Side-chain changes in a nanobody designed against a putative pterin-4-alpha-carbinolamine dehydratase

The starting design was a nanobody (VHH) of 121 residues, modelled with all three CDR loops against a largely helical face of its target, a putative pterin-4-alpha-carbinolamine dehydratase. The structures and binding effects described here were predicted by computer, and none was measured. Numbering runs sequentially along each chain and follows no antibody scheme.

Target sequence: MLPREPFKNIEEIKEELRSKGLRGWRITRGKVRSIVKRYRFKDFVEAVNFIERVKDIAEEMEHHPDICIFNYNNVKVSLTTHDAGGITQWDIELALRIEELYRSIKTSPKP

Starting nanobody sequence: QVQLVETGGGLVQPGGSLRLSCAASGFTFRLSGMGWARQVPGKGLEWVSYIIPFGDAYYQDSVKGRFTISRDNAKSTVYLQMNSLKPEDTAVYYCATNRYNLVTDTPVYSWGQGTQVTVSS

Structure prediction before any mutation:
């Protein structure tokens, strides 16, 4: 069971993102902080397919992102734990699974 | 533990066909990319084909139009249909998947034991 206590400050969140290899995630300002990343795809179909796989992850974890498509081939993912008032380990775990999915789409399996 | 088990290899005449299968377990198949590589005698290991979770397929130039990769998520199985086989396709064919290491930003491949394909008169 992952802890639901939010991270105390931005520095803890930065270190967690760095130590887990979560590159390109931005921490929002404000009282209730989120981590956010933008993904680009070749077309709208690929962006929708990505969201459908993220749905599968989110349903399995029972932890859900804010997610939108914009500019037809871009997906913005925003993660926070609303009832905890900030970013928790649940948000980090969801980010990790989304990143692994993205890499499985983008990475050529060349030796 | 990731397990990949290839079947379907054998001896076939030039121009013939074979279908390779790879049964996968120990990871979330529907979220993973899958591929085939081959060990050609005297040439080392080369990628043949891969298929991403969305079903888009990619091929090395020498097999385009002759080979088709596909996946069946319900069976956790990836296939390689090989048509118009040539003697230069003779190799041990390996099924592969990768688990990306986000910390080191590198792919980490898992491989099957391989299946021999021999194309000879």

In CDR1, R30 formed a salt bridge with target D56, and L31 lay against target R53 and I57. In CDR2, P53 and F54 covered a patch around target I105, while the binder's D56 paired with target K42. CDR3 set Y100 against target R103 and T107, held target R23 through backbone hydrogen bonds from L102 and V103, and paired D105 with target R103. The binder's W47, Y50 and Y109 met the target's C-terminal tail. Each step mutated the running best, initially this design, and was compared with it.

When F54->L was introduced into CDR2, predicted binding was essentially unchanged, and the mutation was not kept. The phenylalanine had touched target E46, N49, F50, R53 and I105, whereas leucine reached only N49 and I105. Binder R30 lost its salt bridge, but L31 gained contact with target L101. A smaller hydrophobic residue apparently covered enough of the patch.

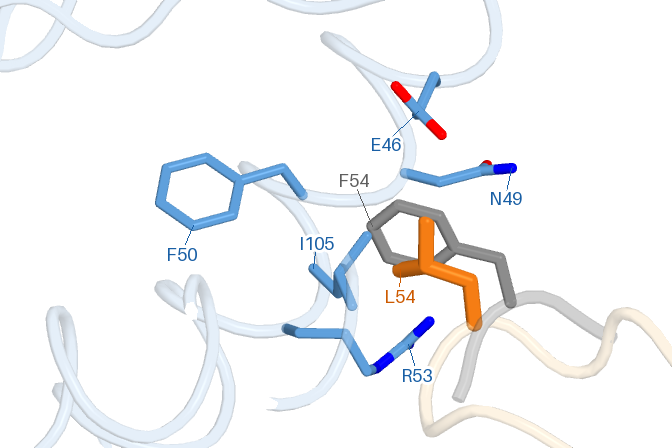
F54->L beside target E46, N49, F50, R53 and I105, with the old side chain in gray, the new one in orange and target residues in blue. Only one of the repeated predictions is pictured each time, with dashes for its possible hydrogen bonds; the text counts only contacts that most of the models share.

Binding was evaluated for D105->S + Y109->F in CDR3, which hurt it in the prediction. Serine hydrogen-bonded to target R23 but gave up the salt bridge with target R103. Phenylalanine, lacking a hydroxyl, exchanged a hydrogen bond to the target K110 backbone for contact with target P109 and P111. Either loss could have been responsible.

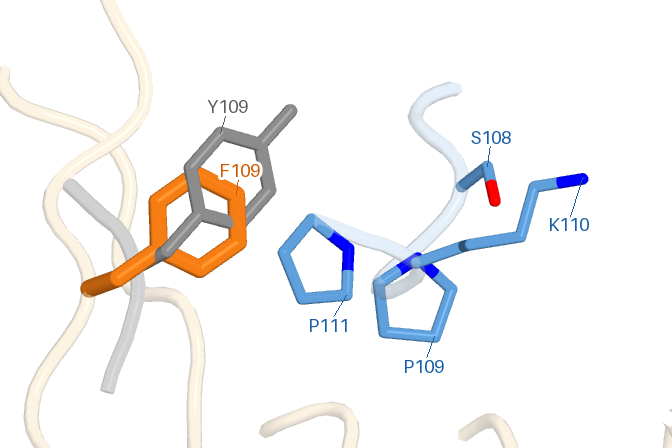
Y109->F with target S108, P109, K110 and P111.

With P53->F + L102->Q, computed binding came out far weaker, and the nanobody could not be placed reliably. In CDR2, a bulky ring replaced a proline that had rested on target S104 and I105. In CDR3, a polar amide replaced a leucine lying against target G21, L96, E99 and E100. Crowding and lost hydrophobic contact were both plausible causes.

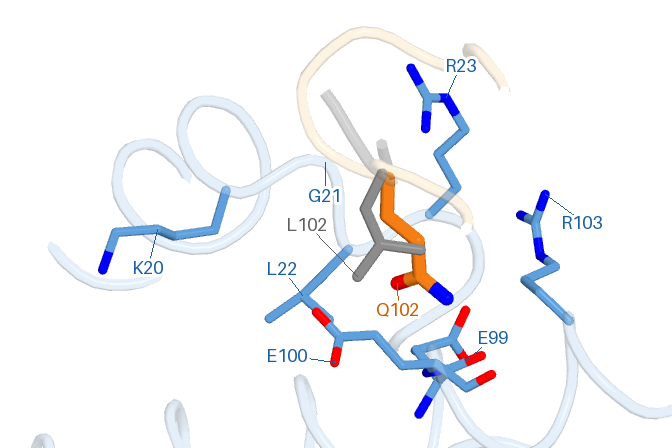
L102->Q laid onto the earlier design's pose, near target G21, R23, E99 and E100.

By the model's reckoning, the Y100->N variant was a far weaker binder than the running best, with no dependable position on the target. This CDR3 tyrosine had lain against target R103 and T107. An aromatic face suits the long, flat-ended side chain of arginine, and the short asparagine presumably could not replace that surface.

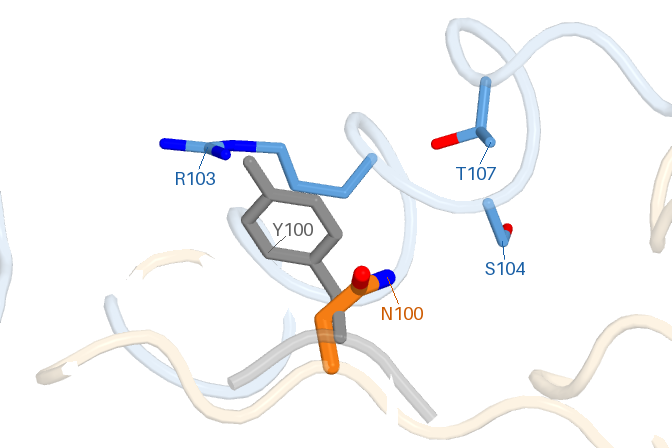
Y100->N with target R103, S104 and T107.

Introducing I52->Y into CDR2 left predicted binding about the same, and isoleucine stayed. It had only grazed target S104 and I105. Tyrosine extended towards target T107, S108 and P109 just as lightly, while binder P53 lost contact with target S104. There seemed to be room for a ring, but little for it to grip.

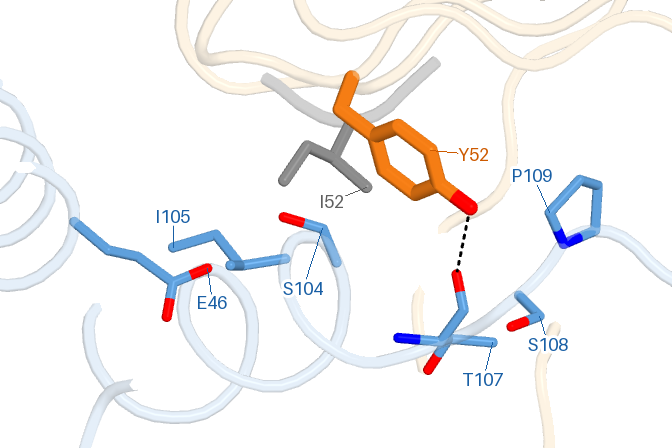
I52->Y with target S104, I105, T107, S108 and P109.

The pair R30->Y + L102->F hurt computed binding. In CDR1, tyrosine replaced the salt bridge to target D56 with packing against target D56 and I57 and hydrogen bonds to target E60 and the I57 backbone. In CDR3, phenylalanine reached target R103 but left L96, and binder V103 lost its backbone bond to target R23. The ring may have fitted the leucine's site poorly, although the two mutations were not separated.

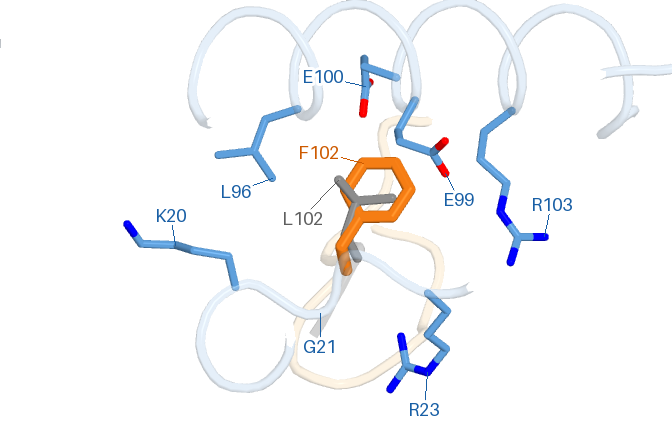
L102->F with target G21, R23, L96, E99, E100 and R103.

With R99->K in CDR3, predicted binding came out stronger, and this variant became the running best. Arginine had made no consistent contact with the target, and lysine only brushed target E100. A positive charge suits that acidic neighbour, but both residues carry one, so the contacts did not explain the gain.

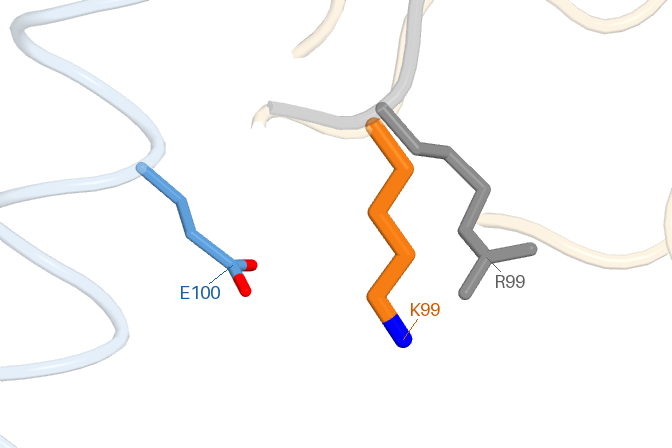
R99->K with target E100.

The model judged the D105->T variant a far weaker binder and could not settle on its placement. The CDR3 aspartate had rested against target R23 and paired with target R103. Together with the earlier serine variant, this suggested that a neutral hydroxyl was a poor substitute for negative charge near these arginines.

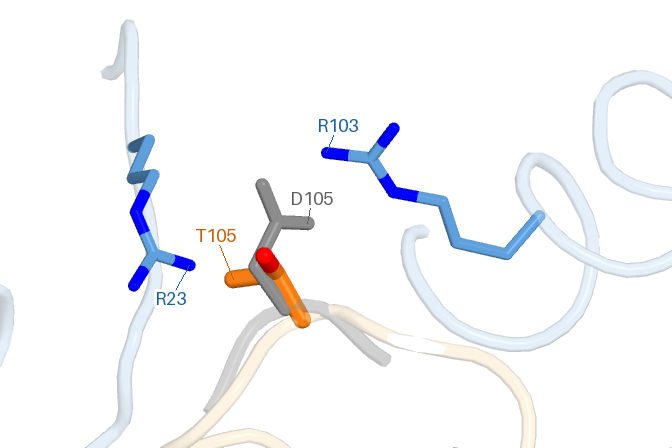
D105->T laid onto the earlier design's pose, with target R23 and R103.

When L31->V + D105->E was introduced, predicted binding was essentially unchanged, and neither mutation was retained. Valine kept the CDR1 contacts with target R53 and I57 but lost the backbone hydrogen bond to target S104, while binder T28 gained a bond to target E60. Glutamate formed its salt bridge with target R23 instead of R103. Keeping an acid here may have mattered more than which arginine it met.

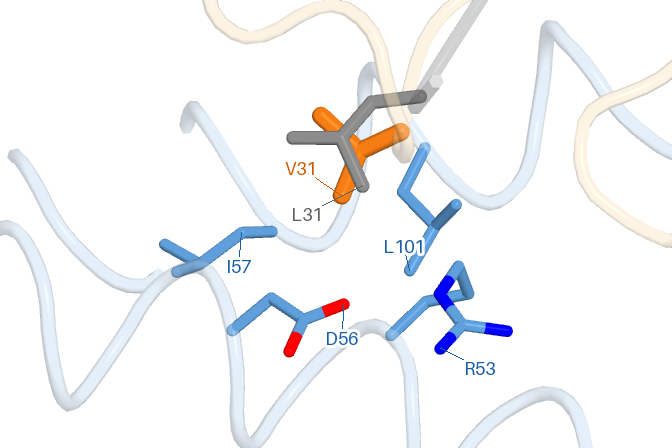
L31->V with target R53, D56, I57 and L101.

Binding was next evaluated for L31->N, which helped it in the prediction and was carried forward alongside K99. Asparagine gave up the leucine's packing against target R53 and I57, hydrogen-bonded to R53 instead, touched target L101 and kept the backbone bond to target S104. The backbones of binder R30 and P53 also gained bonds to target R53. The small amide probably helped gather hydrogen-bond acceptors around this arginine.

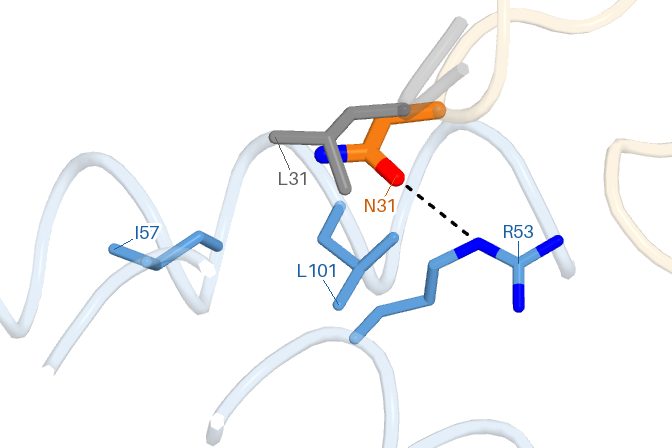
L31->N with target R53, I57 and L101.

With Y50->V + I52->L in CDR2, computed binding came out weaker than for the running best. Valine still touched target P109, as tyrosine had, and leucine remained in only glancing contact around target S104 and I105. Binder R30 lost its backbone bond to target R53. Removing an aromatic ring from beside a proline may have been costly, but the pair did not isolate that effect.

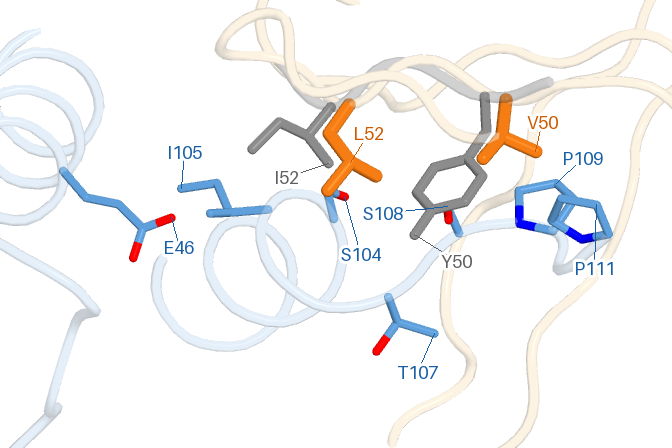
Y50->V + I52->L with target S104, I105, T107, S108 and P109.

By the model's reckoning, the L102->S variant was a weaker binder. Serine kept contact with target G21 and the backbone bond to target R23, and added a hydrogen bond to the target K20 backbone. However, it no longer reached target L96, E99 or E100. The new bond apparently did not repay the loss of the leucine's nonpolar bulk.

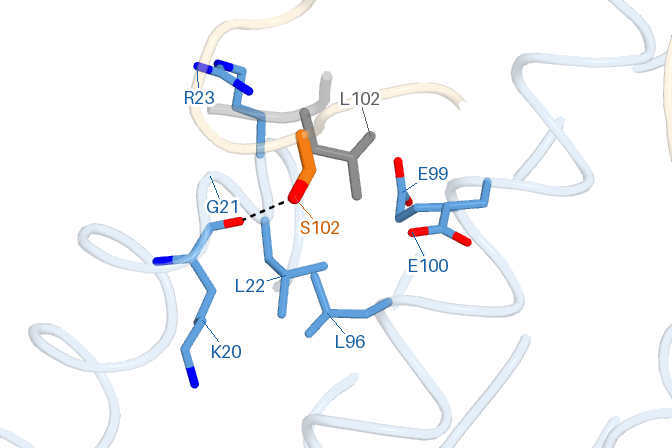
L102->S with target K20, G21, R23, L96, E99 and E100.

Introducing Y50->M weakened predicted binding. Methionine still met target P109, but binder P53 lost contact with target I105, and binder L102 with target E100. As with valine, merely touching the proline seemed insufficient, and the rigid tyrosine ring may have helped seat the whole nanobody.

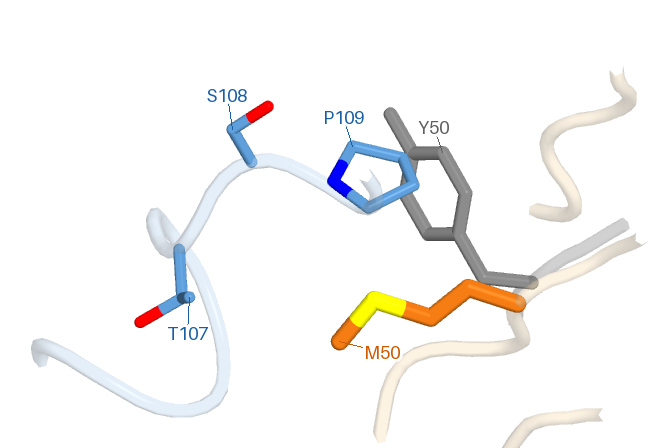
Y50->M with target T107, S108 and P109.

The CDR3 mutation P107->V hurt computed binding. Both residues only skimmed target T107, but the salt bridge between binder D105 and target R103 disappeared. Because proline restricts the backbone, its contribution may have been to hold the loop in shape.

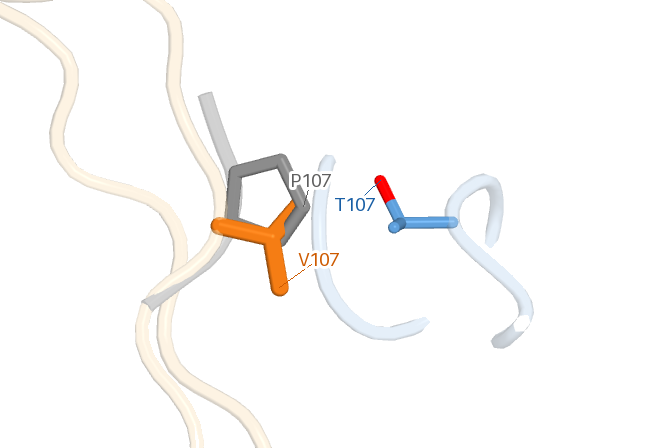
P107->V with target T107.

With R30->G + L102->I, predicted binding came out far weaker. Glycine removed the salt bridge to target D56, and the hydrogen bonds from binder residues 30, 31 and 53 to target R53 all vanished. Isoleucine kept most of the leucine's contacts but missed target L96. A looser CDR1 and a less suitably branched side chain in CDR3 could both have contributed.

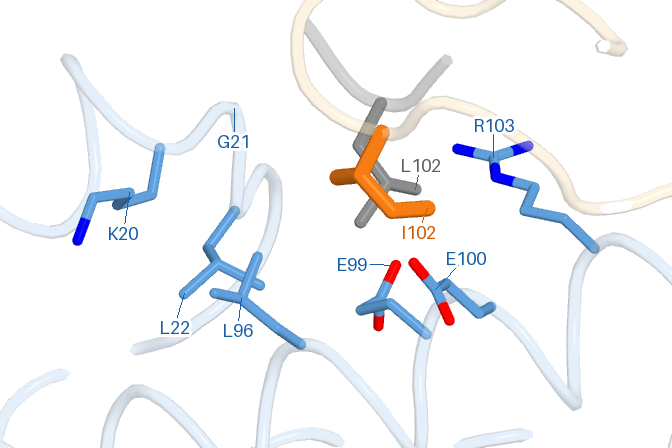
L102->I with target G21, L96, E99 and E100.

The model rated the G33->L variant a weaker binder than the running best. This CDR1 glycine had been in faint contact with target S104, whereas leucine reached target P109. Binder R30, N31 and P53 all lost their hydrogen bonds to target R53, suggesting that the added bulk displaced the loops.

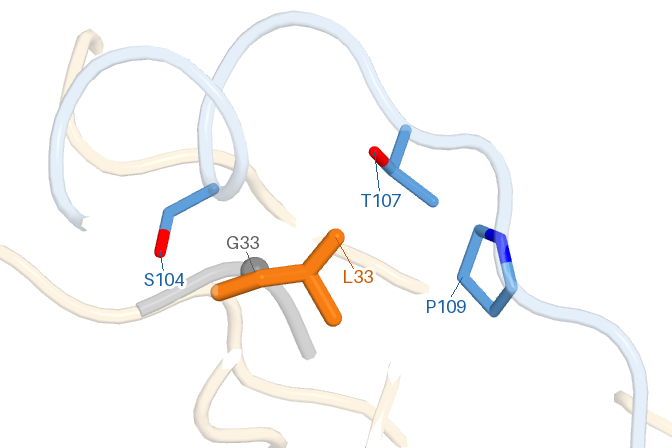
G33->L with target S104, T107 and P109.

When R30->E + Y109->W was introduced, predicted binding was essentially unchanged, and the running best stood. Glutamate lost the salt bridge to target D56 but kept the backbone bond to target R53 and removed a positive charge from beside it. Tryptophan settled against target P109, which tyrosine had by then only grazed. Binder P53 lost its bond to target R53, and gains and losses may have cancelled.

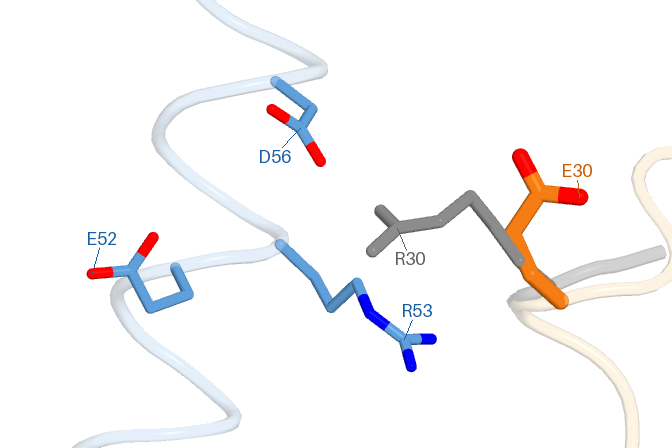
R30->E with target E52, R53 and D56.

Binding was evaluated for D56->E + Y58->F in CDR2, which helped it in the prediction, and both mutations were kept. The longer glutamate preserved the salt bridge with target K42 without the aspartate's close approach to the like-charged target E46. Phenylalanine lay against target S108, where tyrosine had made no lasting contact. Either change could have supplied the gain, which came even though binder R30 lost its backbone bond to target R53 and binder D105 its salt bridge with target R103.

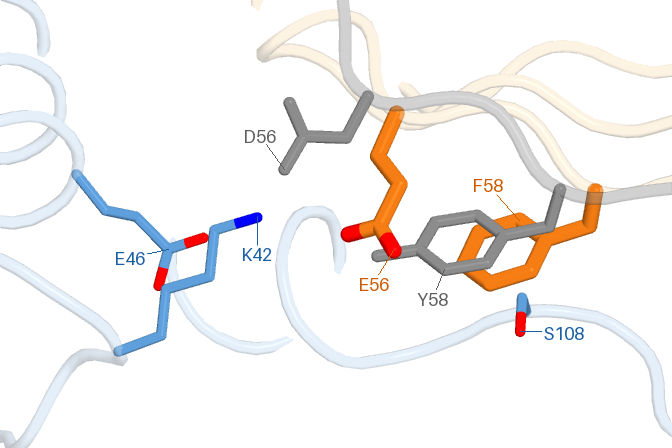
D56->E + Y58->F with target K42, E46 and S108.

With I52->T + F54->I in CDR2, computed binding came out weaker. Threonine made firmer contact with target I105, but isoleucine lost the ring's contacts with target F50 and R53, and binder N31 lost its hydrogen bond to target R53. Leucine at position 54 had been tolerated without those ring contacts, so the cost may have come from isoleucine's shape, the polar threonine or the lost bond.

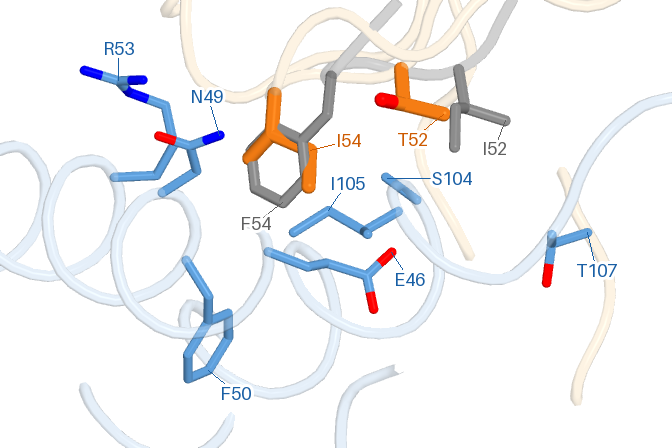
I52->T + F54->I with target E46, N49, F50, R53, S104 and I105.

The best design overall therefore carried L31->N + D56->E + Y58->F + R99->K. It was predicted to bind far better than the starting design, with a confidently modelled interface.

Final nanobody sequence: QVQLVETGGGLVQPGGSLRLSCAASGFTFRNSGMGWARQVPGKGLEWVSYIIPFGEAFYQDSVKGRFTISRDNAKSTVYLQMNSLKPEDTAVYYCATNKYNLVTDTPVYSWGQGTQVTVSS

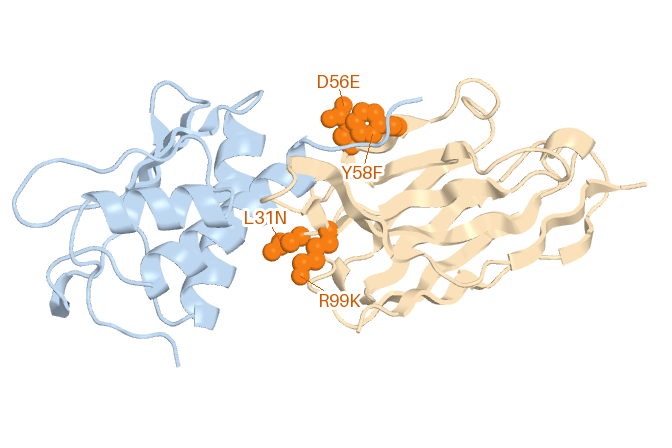
The final complex, with the target in pale blue, the binder in pale orange and the side chains that differ from the start as orange spheres.

For this target, the predictions favored aromatic rings at binder position 100, against target R103 and T107, and at position 50, against target P109. They favored leucine at 102, reaching target L96, with the backbone there and at 103 holding target R23. Position 105 preferred an acid near the target's arginines, and position 31 a small amide bonding to target R53. Phenylalanine or leucine served at 54, over target N49 and I105. Glutamate at 56, facing target K42, was favored together with phenylalanine at 58, as was lysine at 99 for less evident reasons. The predictions argued against shrinking Y100 or L102, neutralising D105, replacing Y50 with an aliphatic residue, adding bulk at G33 or removing the proline at 107.